The target was a phosphopantetheinyl transferase from Bradyrhizobium cosmicum, or possibly one domain of it. Its binding site comprised an exposed β-strand edge, the adjoining face of the sheet, and a helix running alongside.

Target sequence: MDTGKLLFVIKEAFYKSYFPVTGTFLEFHDVSVTIDMHDQSFHAELVQLSKPSLAGYRVIQGRFGNSCGHMVAVVAMPVQQSTARR

Starting minibinder of 71 residues: PPPLPPDAEDGGWQVPARLLADGRRVTMRLRARSADDIEVEPRFDRAPPAERRRGEAIARRLVRELIRELA

This is the structural model for those sequences.
Amino acid sequence: MDTGKLLFVIKEAFYKSYFPVTGTFLEFHDVSVTIDMHDQSFHAELVQLSKPSLAGYRVIQGRFGNSCGHMVAVVAMPVQQSTARR
Amino acid sequence: PPPLPPDAEDGGWQVPARLLADGRRVTMRLRARSADDIEVEPRFDRAPPAERRRGEAIARRLVRELIRELA
């Protein structure tokens, strides 16, 4: 498993999900990723305080896997349930 | 701001997934109401059907496990 590629894939997944929701562009250092190779899990933290959170969340959990030449990373983003924000 | 899908209004999880196969990077998006209710949005790339099915199967398994941890 190429850890550098994994990190980049995770950050790209986060960035591409973040911009459509917030209208805000993220820089590479705005997100800190912690990877657990043993549990095949990670969390991504939005560390730049000047940029908005995702529905009140600054830390997002994820998992990854590699099988038969396929590297897959998934990030779970809770859908905000709000009666006031549409 | 993008329109919200109807099932997103009922809660659940948006699950972006990144697939790397044969040097090609594809972003998939999954929606999950629970570990047993997971949908994959259509993809626009030209990945071969067998590779697409394998990537989606891996993604569904990872999402199921992740949601069980978070619940």

All structures and effects on binding described here were computed, and none was measured.

In the starting model, the binder's first strand paired with the target's strand edge, with backbone hydrogen bonds running from target Met71 to Val79. The binder's helix laid Ile58, Leu62, Val63 and Leu66 on the sheet, while its Arg18 and Arg25 faced the target helix. Each step was made on, and compared with, the working design, meaning the best design up to that point.

In step 1, grafting Asp10→Met onto the starting design was predicted to loosen its grip on the target. Binder Asp10 lay in a loop ahead of the first strand and made no steady target contact, and the variant could not be placed confidently on the target. The contacts did not explain the loss, and Asp10 was kept.

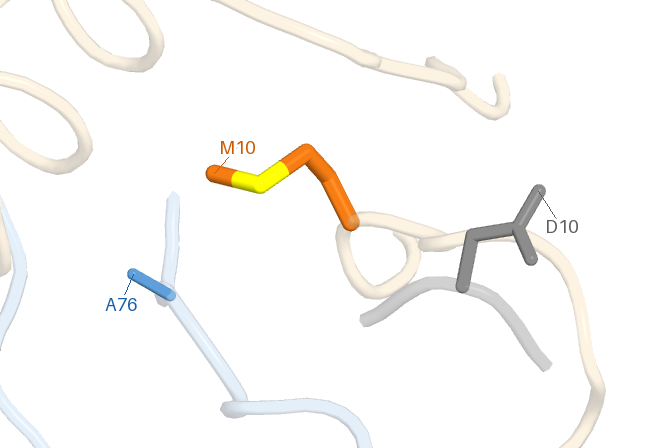
Asp10→Met near target Ala76, with the variant laid onto the earlier pose, the old side chain in gray, the new one in orange and the target in blue. Only one of the repeated predictions is pictured each time, with dashes for its possible hydrogen bonds; some don't hold up in repeat predictions, and the text doesn't count them.

In step 2, the Ala21→Ser variant was predicted to be about equivalent to the working design. Binder Ala21, in the first strand, rested against target His70, and serine added a hydrogen bond to that residue. The backbone bond between binder Pro16 and target Val75 was lost, however, which may have offset any gain. Alanine was retained.

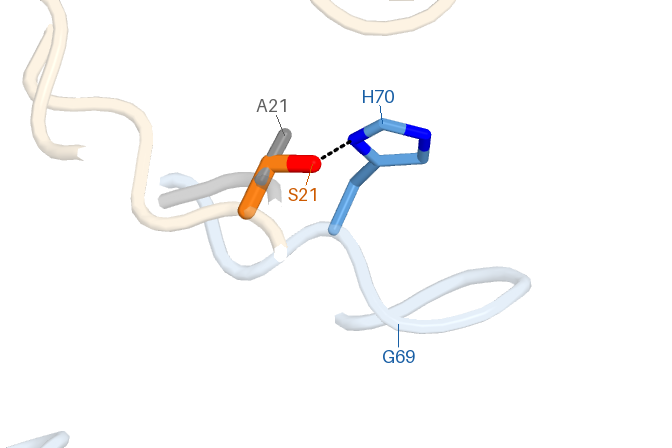
Ala21→Ser beside target Gly69 and His70.

The Arg54→Asp mutant of step 3 was expected to bind much as the working design did. Both side chains lay against target His70 from the binder's helix, and binder Leu20 gained a contact with target Val9. Tolerance of a charge reversal suggested that charge mattered little here. The substitution was not carried forward.

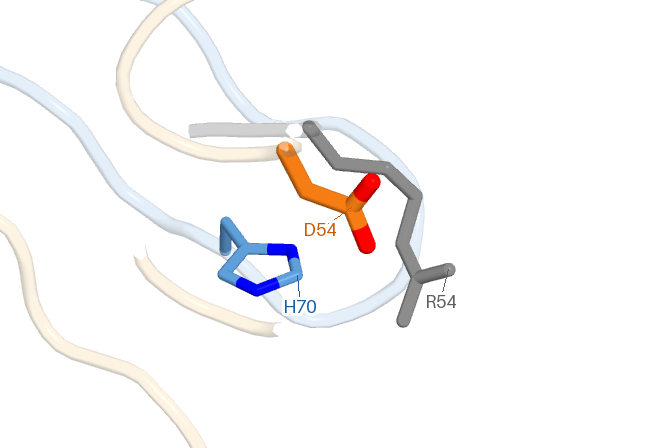
Arg54→Asp beside target His70.

For Ala21→Leu, in step 4, the model indicated essentially unaltered binding. Leucine still touched target His70, and binder Arg18 gained a contact with target Ala13, but binder Leu19 and Ile58 parted from target His70 and Ser67, respectively. Neither a hydroxyl nor extra hydrophobic bulk appeared to help at this position, and Ala21 stayed.

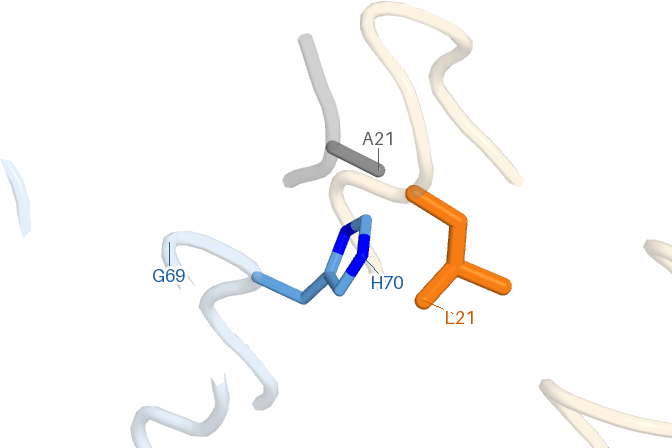
Ala21→Leu with target Gly69 and His70.

In step 5, introducing Glu9→Asp and Leu62→Trp together greatly loosened the predicted grip. Binder Glu9 was a loop residue with no steady partner, whereas Leu62 sat against target Arg63, Phe64, Gly65, Val72 and Val74. No reliable binding arrangement emerged for the variant. An indole may have been too large to fit between helix and sheet, although neither substitution was tested alone. Both were discarded.

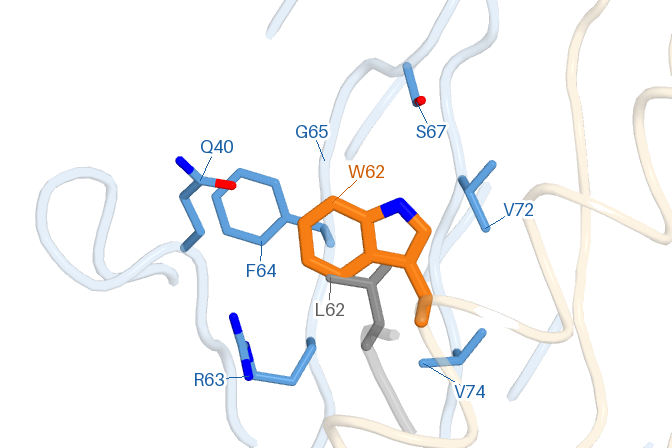
Leu62→Trp among target residues including Arg63, Phe64, Gly65, Val72 and Val74.

In step 6, the Arg18→Leu variant was modelled as a comparable binder to the working design. From the first strand, binder Arg18 had formed a salt bridge with target Glu12 while lying close to the like charge of target Lys16. Leucine touched target Val9 and Glu12 and preserved the backbone bond to Ala73. The loss of an attraction and the relief of a repulsion may have cancelled, and leucine was not adopted.

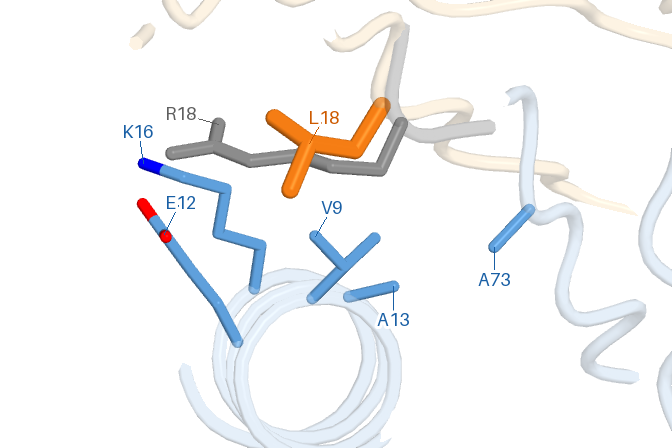
Arg18→Leu with target Val9, Glu12, Ala13, Lys16 and Ala73.

The Ala17→Arg mutant of step 7 was expected to bind less avidly than the working design. Binder Ala17, within the paired strand, only grazed target Ala73 and Val74, and the mutant's position on the target was uncertain. A long, charged side chain may have crowded the strand pairing, though no contacts were available to confirm this. Alanine was kept.

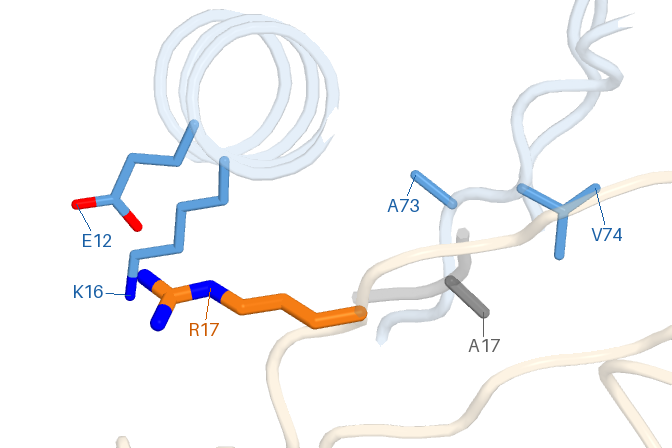
Ala17→Arg, with the variant laid onto the earlier pose, near target Glu12, Lys16, Ala73 and Val74.

For Arg18→Glu, in step 8, the model indicated improved binding. Glutamate formed a salt bridge with target Lys16, lay against Glu12 and Ala13, and kept the backbone bond to Ala73. Binder Thr27 also gained a hydrogen bond to target Lys16, and binder Leu20 reached target Val9. Because uncharged leucine had made no difference, the benefit plausibly came from engaging Lys16, even at the cost of a like charge near Glu12. This variant became the working design.

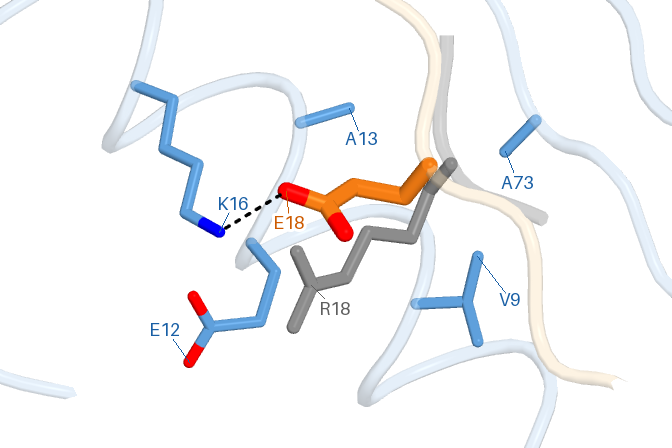
Arg18→Glu with target Val9, Glu12, Ala13, Lys16 and Ala73.

In step 9, grafting Pro3→Leu onto the working design left its predicted grip about the same. Neither residue made lasting contact with the target from the binder's N-terminal loop, so the added hydrophobic surface apparently had nothing to cover. The working design was unchanged.

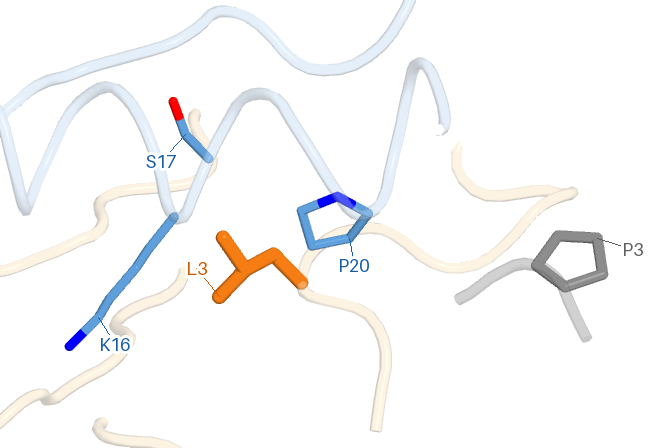
Pro3→Leu, with the old binder laid onto the new pose, and target Lys16, Ser17 and Pro20.

In step 10, the Glu9→Gln variant was computed to be a roughly equivalent binder. Where binder Glu9 had lacked a steady partner, the neutral amide brushed target Val79, Gln80 and Ser82. Such glancing contact at the rim of the site was probably too light to matter, and Glu9 stayed.

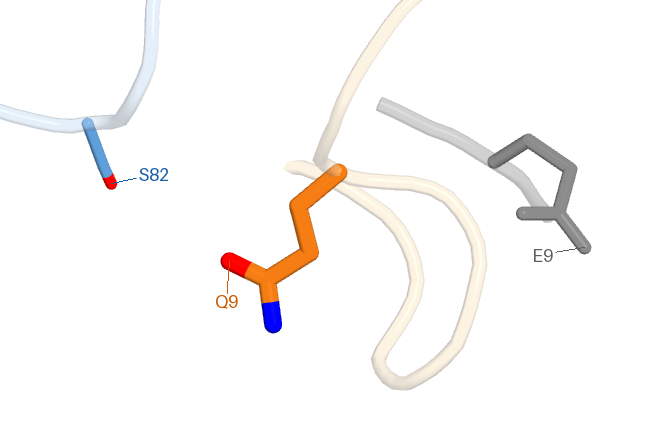
Glu9→Gln near target Ser82, with the old binder laid onto the new pose.

The double mutant of step 11, Val15→Leu with Pro16→Ala, was expected to bind about as well as the working design. In the binder's first strand, Leu15 kept valine's contacts with target Val74 and Ala76 and added Val75. Binder Ala16 gave up proline's packing against Val75 but retained the backbone bond to it and the contact with target Ser17. The substitutions may have been individually neutral or may have compensated for each other, and neither was kept.

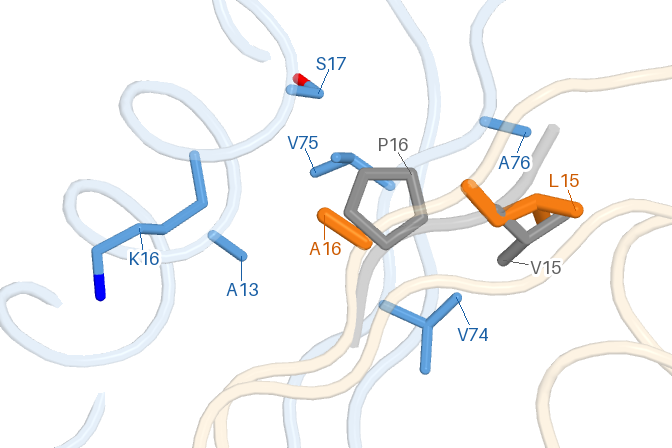
Val15→Leu and Pro16→Ala with target residues including Ser17, Val74, Val75 and Ala76.

For Pro16→Ser, in step 12, the model returned improved binding. Serine preserved the backbone bond to target Val75 and added a hydrogen bond to target Ser17, although proline's packing on Val75 was lost, as was that of binder Glu18 on target Lys16. Serine generally suits a strand better than proline does, but so does alanine, which had brought no gain alongside Leu15. The hydroxyl was therefore the likelier explanation. Ser16 entered the working design.

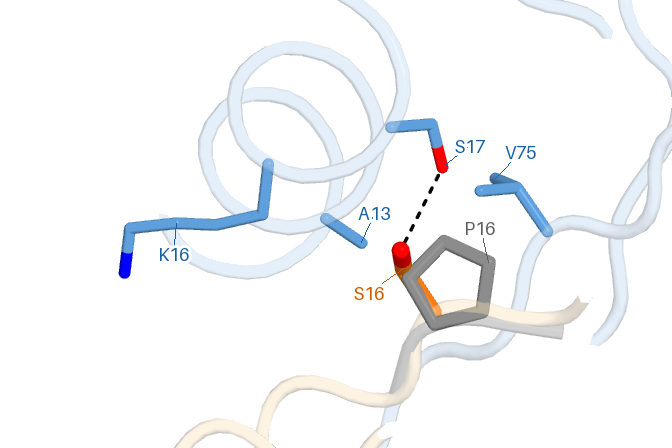
Pro16→Ser with target Ala13, Lys16, Ser17 and Val75.

In step 13, placing Val15→Trp in the working design was predicted to loosen its grip severely. Tryptophan touched target Ala76, as valine had, but its neighbours shifted. Binder Leu66 and Leu70 lost target Gln61 and binder Ala17 lost target Val74, while binder Leu62 and Leu66 picked up target Arg63 and Val74, respectively. The bulky ring may have displaced the binder's helix across the sheet. Valine was retained.

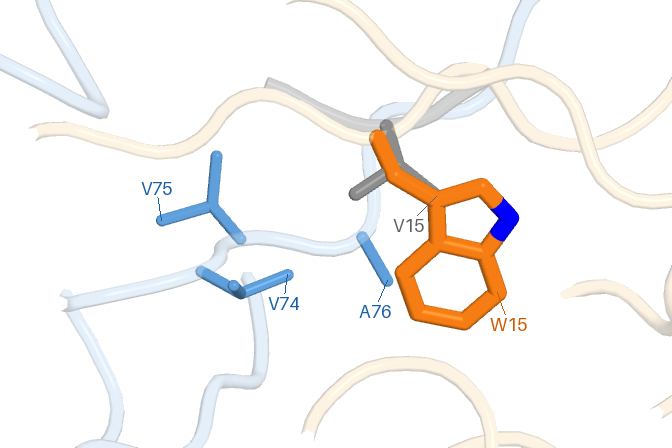
Val15→Trp beside target Val74, Val75 and Ala76.

In step 14, the Leu66→Phe variant was predicted to be a far weaker binder than the working design. Phenylalanine met the same target residues as leucine, namely Gln61, Gly62, Arg63 and Ala76. However, binder Ala17, Glu65 and Leu70 lost their packing against target Val74, Arg63 and Gln61, respectively. The rigid ring perhaps propped the helix away from the sheet, and the substitution was dropped.

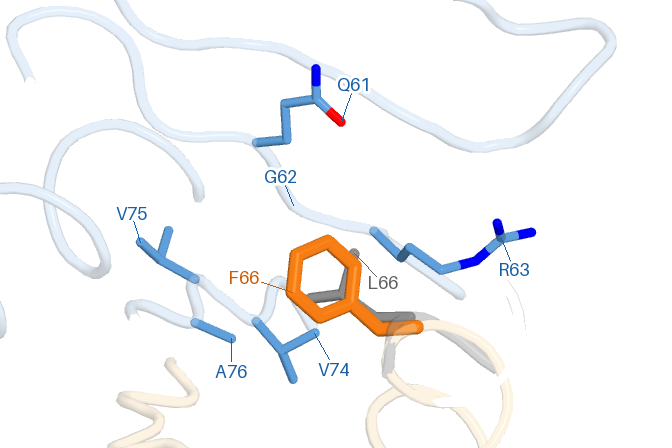
Leu66→Phe among target residues including Gln61, Gly62, Arg63 and Ala76.

The Arg29→Asn mutant of step 15 was expected to bind much like the working design. From the binder's second strand, Arg29 had donated a hydrogen bond to the backbone of target Lys16, whereas the shorter asparagine made no persistent contact. That bond thus seemed dispensable, but with nothing gained, arginine remained.

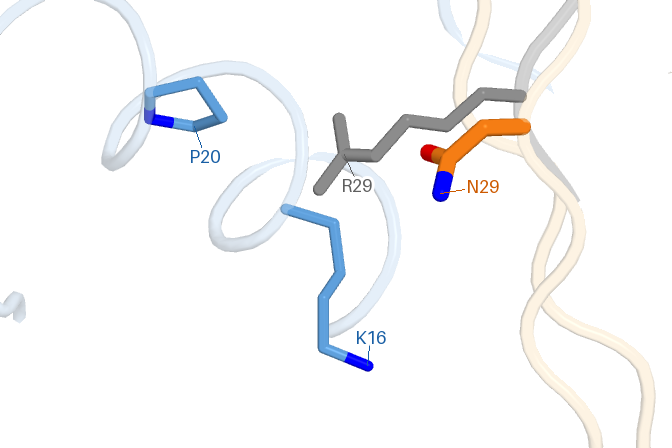
Arg29→Asn near target Lys16 and Pro20.

For Trp13→Phe combined with Ser16→Ala, in step 16, the model indicated impaired binding. The smaller ring at binder position 13, early in the first strand, held target Met77 and Pro78 but no longer reached Ala76, and alanine lacked the side-chain hydrogen bond to target Ser17. Binder Gln14 gained contacts with target Ser17 and Met77, while binder Leu62 lost target Gly65 and binder Arg25 approached the like charge of target Lys16. Either substitution could have contributed to the loss, and both were rejected.

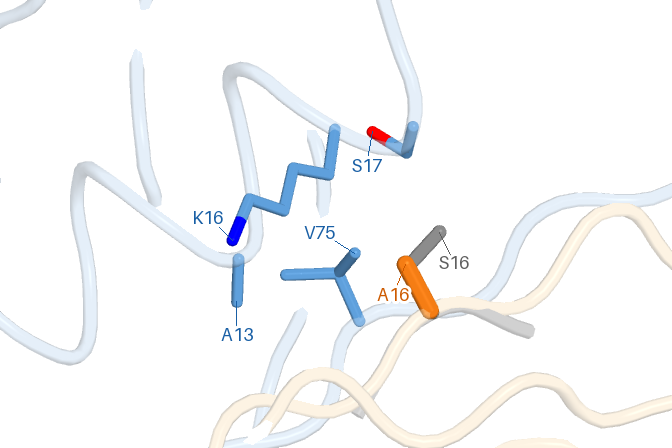
Ser16→Ala with target Ala13, Lys16, Ser17 and Val75.

In step 17, grafting Leu66→Asp onto the working design sharply loosened its computed grip. Leucine had covered target Gln61, Gly62, Arg63 and Ala76, and with aspartate the model settled on no dependable complex. Burying a short carboxylate was probably costly despite the nearby Arg63. Together with the phenylalanine result, this suggested a need for both nonpolar character and a suitable shape. Leu66 was kept.

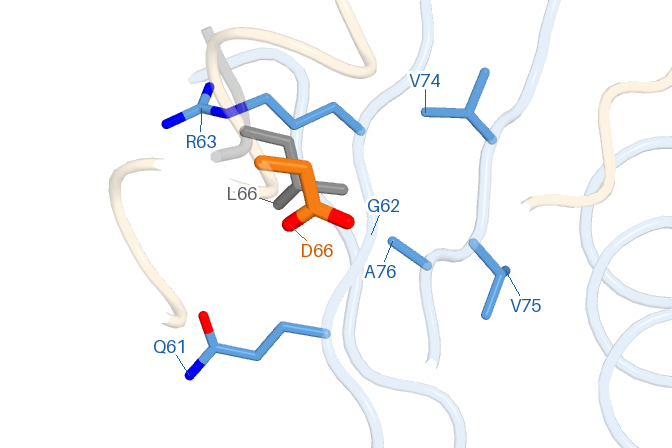
Leu66→Asp among target residues including Gln61, Gly62, Arg63 and Ala76.

In step 18, the variant carrying Pro3→Leu and Leu19→Ile was predicted to be a stronger binder than the working design. Binder Leu3 made no steady contact, and Ile19 lay against target Val72 as leucine had. Binder Glu51 gained a backbone-mediated hydrogen bond with target His70, while binder Ala17 lost target Val74. Since Pro3→Leu alone had been neutral in an earlier design, Ile19 was the likelier contributor, perhaps because β-branched residues favor strands, but it was not tested alone. Both substitutions were carried forward.

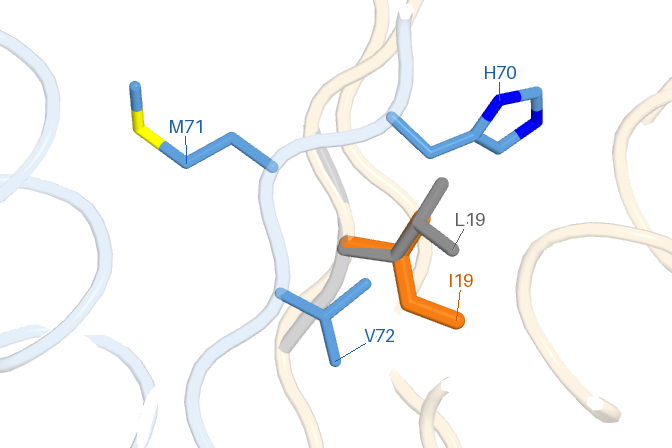
Leu19→Ile beside target His70, Met71 and Val72.

The Arg25→Met mutant of step 19 was expected to bind about as avidly as the working design. From the second strand, binder Arg25 had touched target Phe8 and formed a salt bridge with Glu12, close to the like charge of Lys16. Methionine instead lay against target Phe8, Val9 and Glu12. Binder Ile19 gained target His70, and binder Glu18 lost both its contact with Val9 and its unfavorable approach to Glu12. Added packing and reduced repulsion may have balanced the lost bridge, and Arg25 stayed.

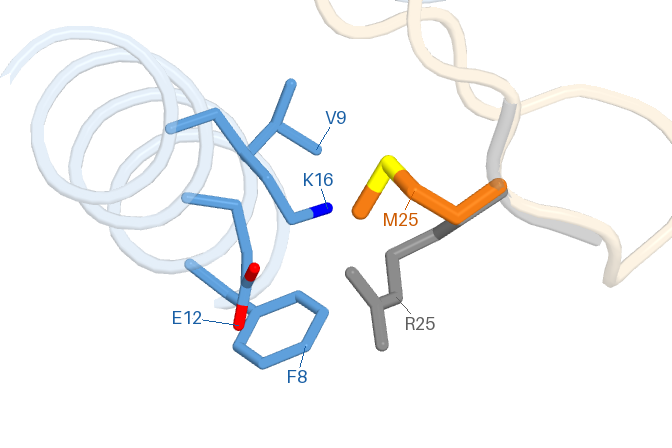
Arg25→Met with target Phe8, Val9, Glu12 and Lys16.

The best design overall was that of step 18, which carried Pro3→Leu, Pro16→Ser, Arg18→Glu and Leu19→Ile. It was predicted to bind far better than the starting design, and its interface was modelled with confidence.

Final sequence: PPLLPPDAEDGGWQVSAEILADGRRVTMRLRARSADDIEVEPRFDRAPPAERRRGEAIARRLVRELIRELA

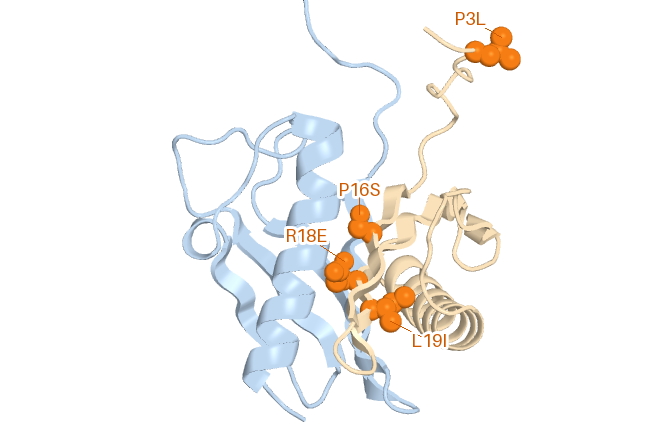
The final complex, with the target in pale blue, the binder in pale orange and the side chains that differ from the start as orange spheres.

Taken together, the predictions favored a binder that extended the target's sheet, with the backbone of binder residues 12, 14, 16, 18 and 20 bonded to target Val79, Met77, Val75, Ala73 and Met71, respectively. Facing the target helix, they favored a small hydroxyl side chain at binder position 16 for target Ser17, and a carboxylate at position 18 for target Lys16, supported by binder Thr27. On the sheet face, they favored moderately sized aliphatic residues in the binder: Val15 and Leu66 near target Ala76 and, on evidence from paired substitutions, Ile19 and Leu62 over target Val72. Binder Trp13 was also best retained against target Ala76 to Pro78, although its contribution was never isolated.

The largest predicted losses came with aromatic bulk at binder positions 15 and 66, with aspartate at 66, and with the pair of substitutions that included tryptophan at 62. Arginine in place of Ala17 was also disfavored, as was methionine in place of Asp10, for no evident reason. Binder positions 21, 25, 29 and 54 tolerated the replacements tried but offered no predicted gain.